The target was Skp from Thermodesulfobacteriota, a chaperone for outer membrane proteins. Its binding site lay mostly along helices, where nonpolar side chains were interspersed with charged ones.

Target sequence: MVIANSKAGKAAKSAFEAEFKQKQQIIESKNAQLEALKNEFIQNGPVMNETTRKQKAEQIDRLDKDLQRSRADFRDELQRKDYELLEKILKDLDGILQSIGTSEGYTIIIEKTEGGVIFSIPSIDLTQKVIQAYDAKN

The starting design was an 84-residue minibinder that met this site with two helices.

Starting sequence: MLEAVPDHDPSDAIIKVRYMIIDILDNVYDYLKRLLEELDDSDDSDSDEEREKLEKFLKAFSDLMEEVREDIALFEGMMRFLDD

Backbone model:
């Protein structure tokens, strides 16, 4: 039976979480740096000469834009990585359903969902039970 | 629908697909549970092996549903952090 040992699945999920923690630390570091620059500008701005004030304002603007880009890039990457986790879930489900069909001789018909996903299991002669389950669902 | 709708975050679509997967798993779980109840109603010593297999399948489905729910929570937390 190929069920319940998800060592590969746990490793993939752990790697995904570790990657997110690294990105989270990057965002937190940039945000802390931005806040420090803003606080310095607020406290020391009145005594800065015009050239220094302009340089600090430009530095704040650059870091803010960098932070926004980093968040957007990480969001896009996180969404792409999510498809990898979803594929793993679907593969595990397919394995379980095939074990059921092979072992018990049942066919389970899964209704098409909004995502367009249809699961099928090798059928064995259980037509009456499948029809009864399908009719009860409708 | 041709209604004016606020722009939605693509992450909402991802979460919706995972909830649809949970609905499918729940339906299969309920079907398998009915099969187990039918075995409990029958005369039983020949059915002990089949009952054990069904119980293992029910646990596997329950574990997978839990994993999917954990992934939803993880994804929502990550997106919430990046959005704030």
């Amino acid at each position: 039976m190929v069920i319940a040992n998800s060592k590969a699945g746990k490793a993939a999920k752990s790697a995904f979480e570790a990657e997110f923690k690294q990105k989270q630390q990057i965002i937190e570091s940039k945000n802390a740096q931005l806040e420090a620059l803003k606080n310095e500008f607020i406290q020391n701005g009145p005594v800065m000469n015009e050239t220094t004030r302009k340089q600090k304002a430009e530095q704040i603007d650059r870091l803010d834009k960098d932070l926004q880009r980093s968040r957007a890039d990480f969001r896009d990457e996180l969404q792409r990585k999510d498809y990898e986790l979803l594929e793993k879930i679907l593969k595990d489900l397919d394995g379980i359903l095939q074990s059921i069909g092979t072992s018990e001789g049942y066919t389970i018909i899964i209704e098409k969902t909004e995502g367009g996903v249809i699961f099928s299991i090798p059928s064995i002669d259980l037509t009456q039970k499948v029809i009864q389950a399908y009719d009860a669902k409708n | 629908m041709l209604e004016a709708v606020p722009d939605h975050d693509p992450s909402d679509a991802i979460i919706k697909v995972r909830y649809m997967i949970i609905d499918i798993l729940d339906n299969v779980y309920d079907y398998l549970k009915r099969l187990l109840e039918e075995l409990d109603d029958s005369d039983d010593s020949d059915s002990d092996e089949e009952r054990e297999k069904l119980e293992k399948f029910l646990k596997a489905f329950s574990d997978l549903m839990e994993e999917v729910r954990e992934d939803i929570a993880l994804f929502e937390g990550m997106m919430r952090f990046l959005d704030d």

All structures and binding outcomes described here were predicted by a computer model, and none was measured. Each round introduced substitutions into the best binder so far, called the working design.

## Round 1: Positions 21 and 81

The first substitutions were p.Ile21Val and p.Phe81Trp. On the binder's first helix, Ile21 had touched target Leu90; on its second, Phe81 had rested against target Phe20, Gln24, Ile27 and Glu28.

The pair came out ahead in the prediction and entered the working design. In a shifted pose, Val21 only grazed the target, while Trp81 exchanged target Phe20 for Phe74 and kept the other partners. The broader ring may have suited that patch, although neither substitution was tested alone.

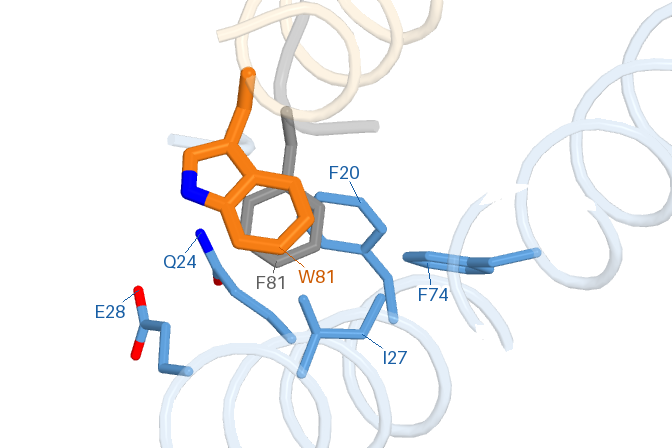
The p.Phe81Trp site, with the old binder overlaid on the new pose, the old side chain gray, the new orange, and target Phe20, Gln24, Ile27, Glu28 and Phe74 blue. Only one of the repeated predictions is pictured each time, with dashes for its possible hydrogen bonds; the text goes by what most predictions agree on, which may be fewer bonds.

## Round 2: Positions 13 and 27

On the first helix, p.Ala13Ser and p.Asn27Tyr replaced an alanine touching target Val117 and an asparagine brushing target Thr127.

The calculation disfavored this variant. The pose moved, and neither new residue found a lasting partner. Losing alanine's small nonpolar contact was an incomplete explanation at best.

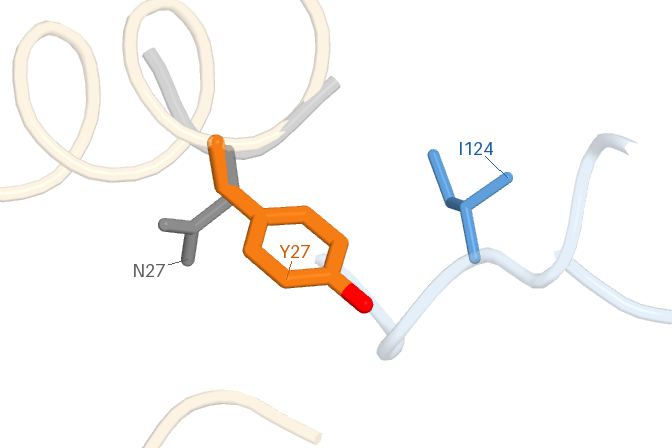
The p.Asn27Tyr site and target Ile124, with the old binder overlaid on the new pose.

## Round 3: Positions 31 and 84

Here p.Tyr31Ala removed a first-helix ring that lay against target Ile131 and hydrogen-bonded to Asp135. In the terminal loop, p.Asp84Gln changed a residue just reaching target Arg71.

The variant came out about level, so the working design stood. In an altered pose, Ala31 had no persistent contact and Gln84 made a backbone hydrogen bond with target Arg71. Either the tyrosine contributed little, or the changes offset each other.

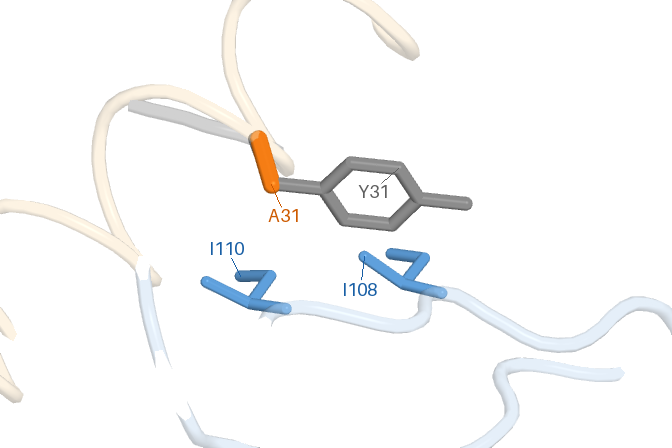
The p.Tyr31Ala site with target Ile108 and Ile110, the old binder superimposed on the new pose.

## Round 4: Positions 60 and 75

The second helix received p.Ala60Thr and p.Phe75Tyr. Ala60 had touched target Ile96, and Phe75 had nestled among target Phe16, Lys81, Asp82 and Leu85.

This pair came out far behind. Thr60 still met target Ile96, but Tyr75 retained only Asp82. Tyrosine's hydroxyl needs room and is costly to bury without a partner, which may have unseated the ring, though threonine could have shared the blame.

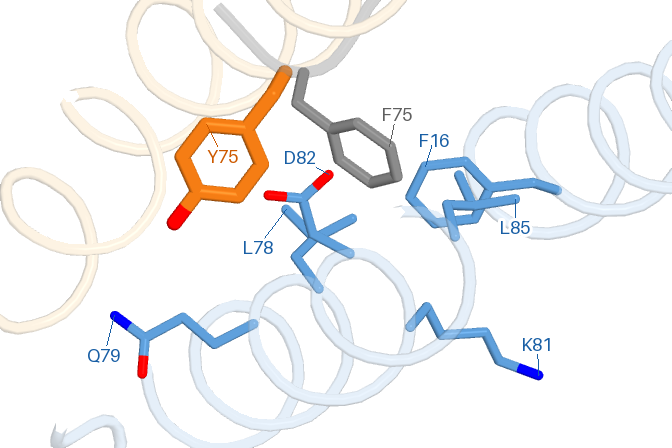
The p.Phe75Tyr site among target Phe16, Leu78, Lys81, Asp82 and Leu85.

## Round 5: Positions 66, 75 and 83

This round combined p.Glu66Arg, p.Phe75Trp and p.Asp83His on the second helix. Glu66 had lacked a regular partner, Phe75 had occupied its niche between target Phe16 and Leu85, and Asp83 had formed a salt bridge with target Arg75.

The combination was strongly disfavored. The binder shifted, with Arg66 still free, Trp75 against target Leu78 and Asp82, and His83 only skimming target Arg71. An oversized ring and a broken salt bridge were both plausible costs.

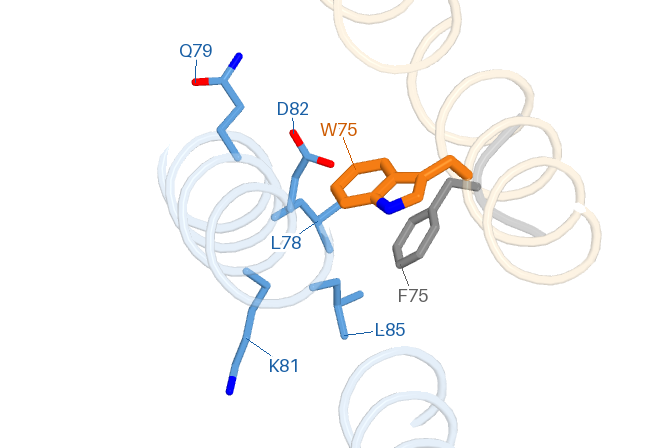
The p.Phe75Trp site near target Leu78, Asp82 and Leu85, with the old binder overlaid on the new pose.

## Round 6: Positions 60 and 75

Next, p.Ala60Asn accompanied p.Phe75Tyr, changing the alanine beside target Ile96 and the ring among target Phe16, Lys81, Asp82 and Leu85.

The prediction put the variant far behind. Asn60 merely brushed target Met1, and Tyr75 again kept only target Asp82. The repetition cast suspicion on tyrosine, but position 60 had changed both times.

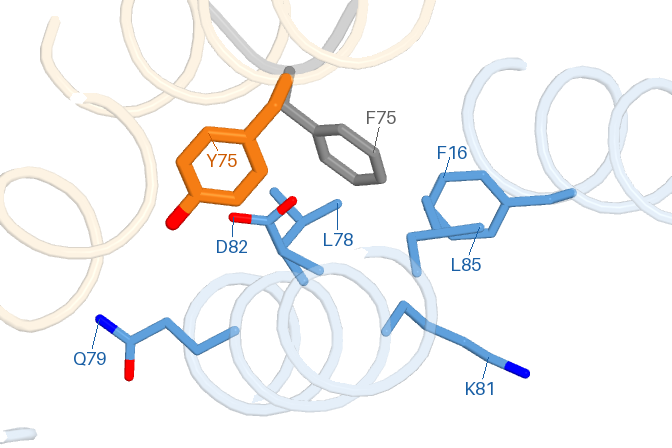
A view of p.Phe75Tyr with target Phe16, Lys81, Asp82 and Leu85.

## Round 7: Positions 79 and 83

Near the second helix's end came p.Met79Glu and p.Asp83Trp. Met79 had lain against target Arg75, Leu78 and Gln79, while Asp83 had paired with that same arginine.

The variant was disfavored by the calculation. Glu79 brought a negative charge close to target Asp82, and Trp83 leaned on target Arg75 without complementing its charge. Both changes probably worsened the electrostatic fit.

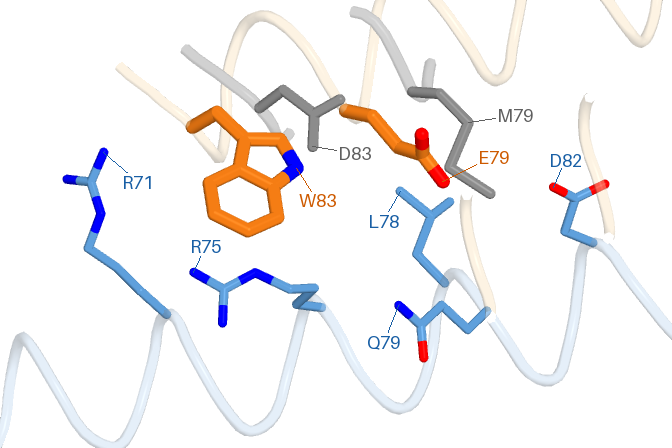
The p.Met79Glu and p.Asp83Trp sites with target Arg75, Leu78, Gln79 and Asp82.

## Round 8: Positions 13 and 57

The substitutions p.Ala13Gln and p.Phe57Trp altered one residue on each helix. Ala13 had contacted target Val117, and Phe57 target Ser99, Ile100 and Tyr134.

Neither favored nor disfavored, the pair was left aside. The pose changed, leaving Gln13 without a stable partner and Trp57 against target Met1 and Ile100. This surface apparently had room for a larger ring.

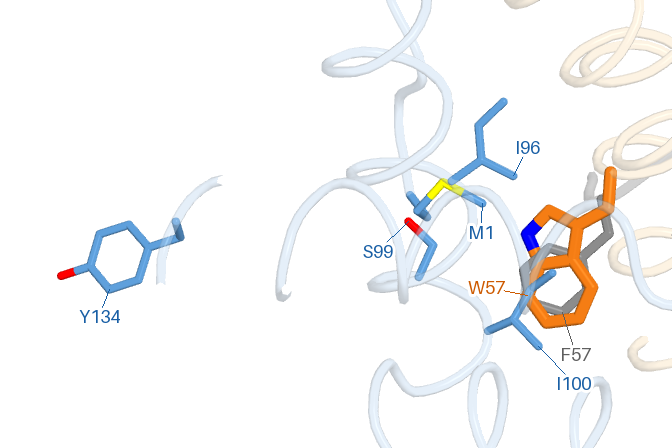
The p.Phe57Trp site with target Met1, Ser99, Ile100 and Tyr134.

## Round 9: Positions 64, 71 and 74

Along the second helix, p.Leu64Ala, p.Asp71Asn and p.Leu74Ala were made together. Leu64 had sat against target Ile89, Asp92 and Leu93. Asp71 had formed a salt bridge with target Lys13 and touched Leu85, while binder Leu74 had met target Glu17.

The result came out far behind. The binder could not be placed reliably, so no new contacts could be read. Trimming two leucines while neutralizing a charge likely removed too much central support.

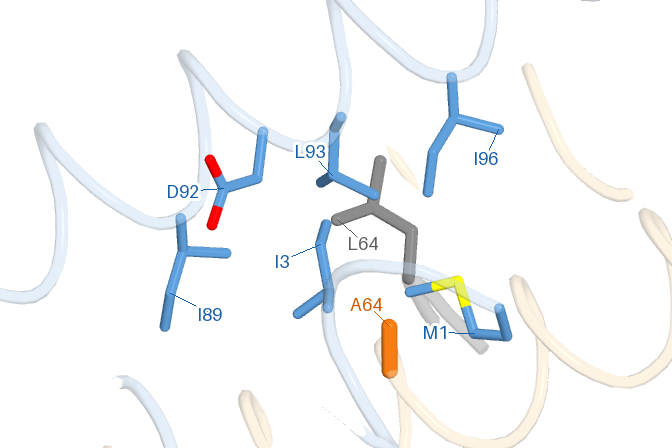
The p.Leu64Ala site with target Ile89, Asp92, Leu93 and Ile96.

## Round 10: Positions 10 and 61

This round paired p.Pro10Ile with p.Phe61Leu. Early in the first helix, Pro10 had grazed target Gln79 and Val117; on the second, Phe61 had pressed against target Ile96 and Ile100.

The calculation favored the pair, and both were carried forward. Ile10 reached target Lys137, and Leu61 kept both isoleucine partners. As the pose adjusted, binder Val21, Tyr31 and Leu32 gained contacts with target Leu93, Lys112 and Ile100, respectively. Removing a helix-disrupting proline, or reducing bulk at position 61, may have let the first helix settle better.

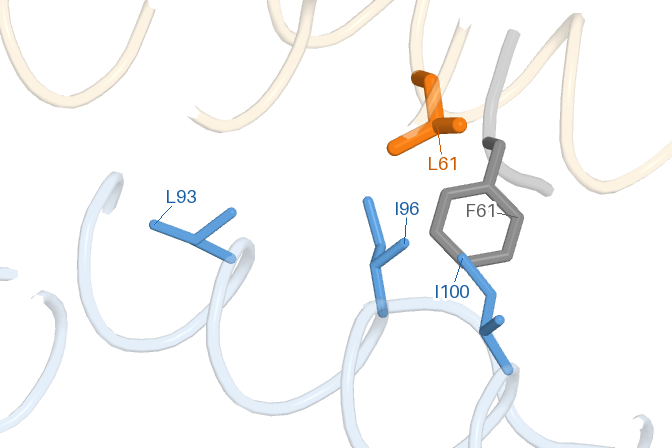
The p.Phe61Leu site beside target Leu93, Ile96 and Ile100.

## Round 11: Positions 24, 64 and 83

The updated working design received p.Ile24Leu, p.Leu64Arg and p.Asp83Thr. First-helix Ile24 had touched target Leu93, Leu64 had covered target Asp92, Leu93 and Ile96, and Asp83 had paired with target Arg75.

The calculation strongly disfavored the set and yielded no trustworthy arrangement of the complex. Placing a charge against a largely nonpolar patch was a likely cause, though the lost salt bridge and the change at position 24 could also have mattered.

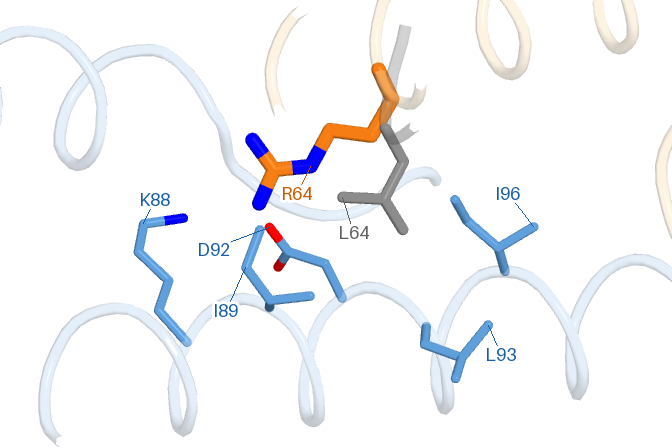
The p.Leu64Arg variant superimposed on the earlier pose, with target Ile89, Asp92, Leu93 and Ile96.

## Round 12: Positions 32 and 57

Both p.Leu32Tyr and p.Phe57Leu changed residues that met target Ile100, one from each helix. Phe57 had also touched target Ser99 and Ser103.

The prediction was essentially a tie, and the working design stayed. Both new residues still reached target Ile100. Binder Lys53 lost a hydrogen bond to target Ser103, but binder Glu50 no longer sat near the like charge of target Glu104, so small effects may have cancelled.

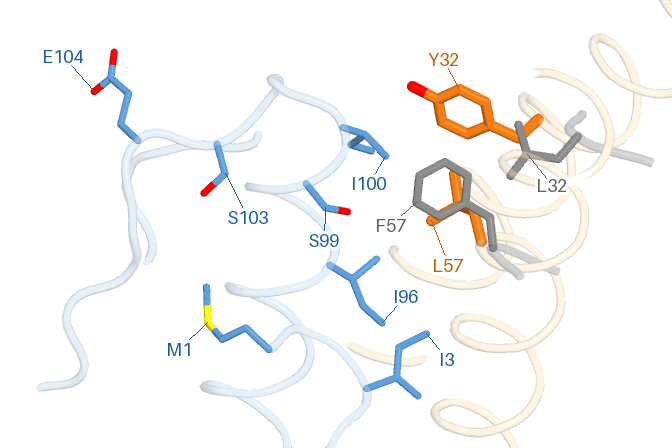
The p.Phe57Leu and p.Leu32Tyr sites around target Ser99, Ile100 and Ser103.

## Round 13: Positions 14, 57 and 60

The substitutions were p.Ile14Trp, p.Phe57His and p.Ala60Met. First-helix Ile14 had contacted target Asp82, Tyr83 and Leu86, Phe57 had covered target Ser99, Ile100 and Ser103, and Ala60 had lightly touched target Ile96.

The variant finished roughly even and was not adopted. Trp14 kept the same partners, His57 hydrogen-bonded to target Ser99 while retaining Ile100, and Met60 met target Val2 and Ile96. These positions seemed to accept varied shapes.

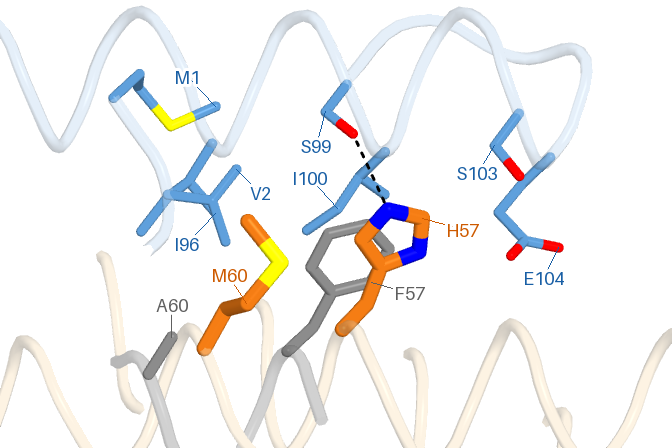
The p.Phe57His and p.Ala60Met sites with target Val2, Ile96, Ser99 and Ile100.

## Round 14: Positions 54 and 64

Two second-helix leucines changed through p.Leu54Ser and p.Leu64Asp. Leu54 had just reached target Glu104, whereas Leu64 had rested on target Asp92, Leu93 and Ile96.

This variant came out behind. Ser54 made no lasting contact, and in a shifted pose Asp64 touched target Ile3 and hydrogen-bonded to the backbone of target Ala4. A carboxylate was probably ill suited to leucine's former surroundings, which were nonpolar and acidic.

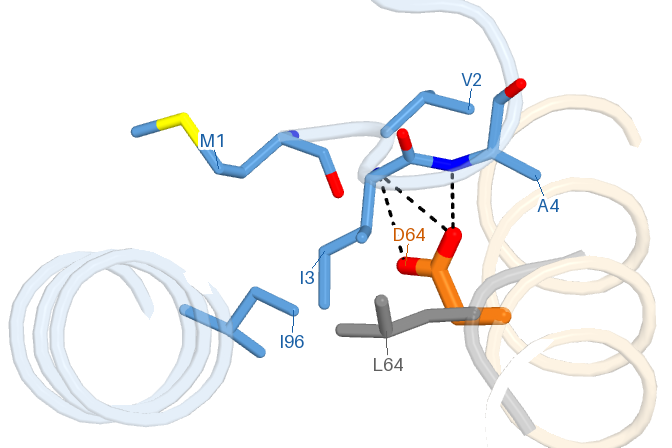
The p.Leu64Asp site with target Ile3, Ala4 and Ile96, the old binder overlaid on the new pose.

## Round 15: Positions 35, 56 and 74

This round brought together p.Leu35Arg, p.Lys56Glu and p.Leu74Phe. First-helix Leu35 had lacked a consistent partner. On the second helix, Lys56 had touched target Met1, and Leu74 target Lys13 and Glu17.

The set came out ahead, and all three joined the working design. Arg35 formed a salt bridge with target Glu104, Glu56 held no steady contact, and binder Phe74 lay against target Phe16, Glu17 and Phe20. Binder Met78 also gained target Lys21 and Gln24. Charge pairing and aromatic packing could each have helped, but their shares were not separable.

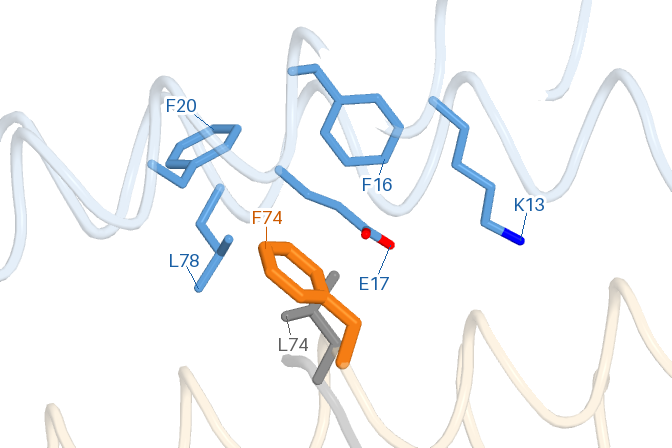
The p.Leu74Phe site with target Lys13, Phe16, Glu17 and Phe20.

## Round 16: Positions 71, 75 and 78

On successive turns of the second helix came p.Asp71Gln, p.Phe75Asn and p.Met78Ala. Asp71 had paired with target Lys13. Phe75 had contacted target Phe16, Leu78, Lys81, Asp82 and Leu85, and Met78 had spanned target Phe20, Lys21, Gln24, Phe74 and Leu78.

The variant was heavily disfavored. With the binder displaced, Gln71 lay on target Leu85 and Ile89, Asn75 scarcely reached target Asp82, and Ala78 kept only target Leu78. The combined loss of nonpolar bulk and a salt bridge probably explained the decline.

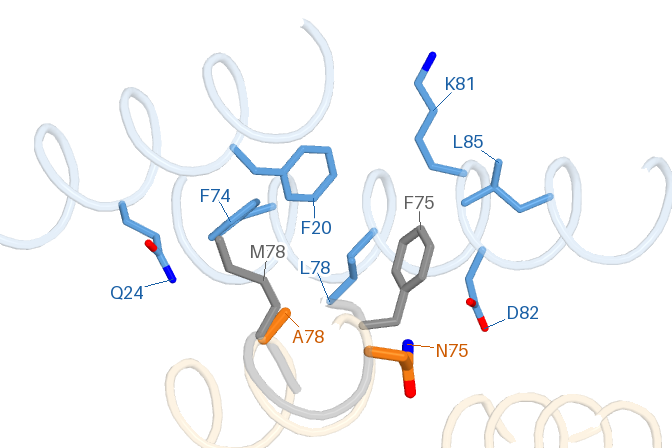
The p.Met78Ala and p.Phe75Asn sites with target Phe20, Leu78 and Asp82, the old binder superimposed on the new pose.

## What the predictions favored

The best design overall emerged from round 15 and came out far ahead of the start, with a confidently predicted interface. It carried p.Pro10Ile, p.Ile21Val, p.Leu35Arg, p.Lys56Glu, p.Phe61Leu, p.Leu74Phe and p.Phe81Trp.

Final sequence: MLEAVPDHDISDAIIKVRYMVIDILDNVYDYLKRRLEELDDSDDSDSDEEREKLEEFLKALSDLMEEVREDIAFFEGMMRWLDD

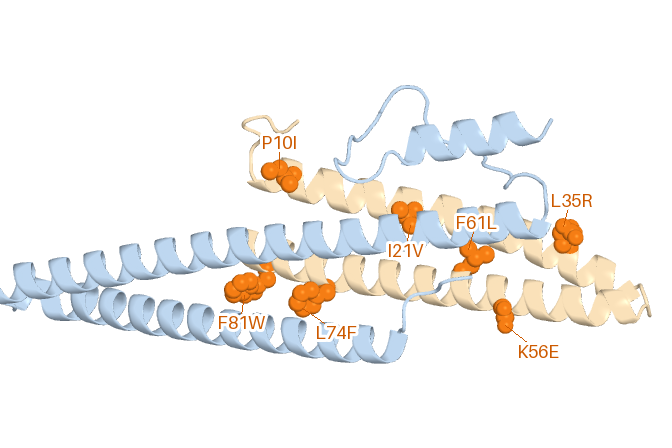
The whole final complex, with the target pale blue, the binder pale orange and side chains differing from the start as orange spheres.

The predictions favored a long nonpolar face on the binder. Aliphatic residues at 14, 17, 21, 24, 25, 28 and 32 followed the target from Leu86 to Ile100, joined by binder Leu61, Leu64 and Val68. Larger side chains, binder Phe74, Phe75, Met78 and Trp81, covered the region around target Phe16, Phe20, Phe74 and Leu78. Complementary charges bordered this face: binder Arg35 met target Glu104, binder Glu70 and Asp71 met target Lys13, and binder Asp83 met target Arg75.

Because substitutions always came in groups, advice on single positions remained an inference. Binder positions 14, 31, 32 and especially 57 appeared tolerant. The calculation favored keeping leucine at 64, phenylalanine at 75, methionine at 78 and 79, and aspartate at 71 and 83. It argued against a small or charged residue at 64, a larger or more polar one at 75, and an acid at 79 beside target Asp82.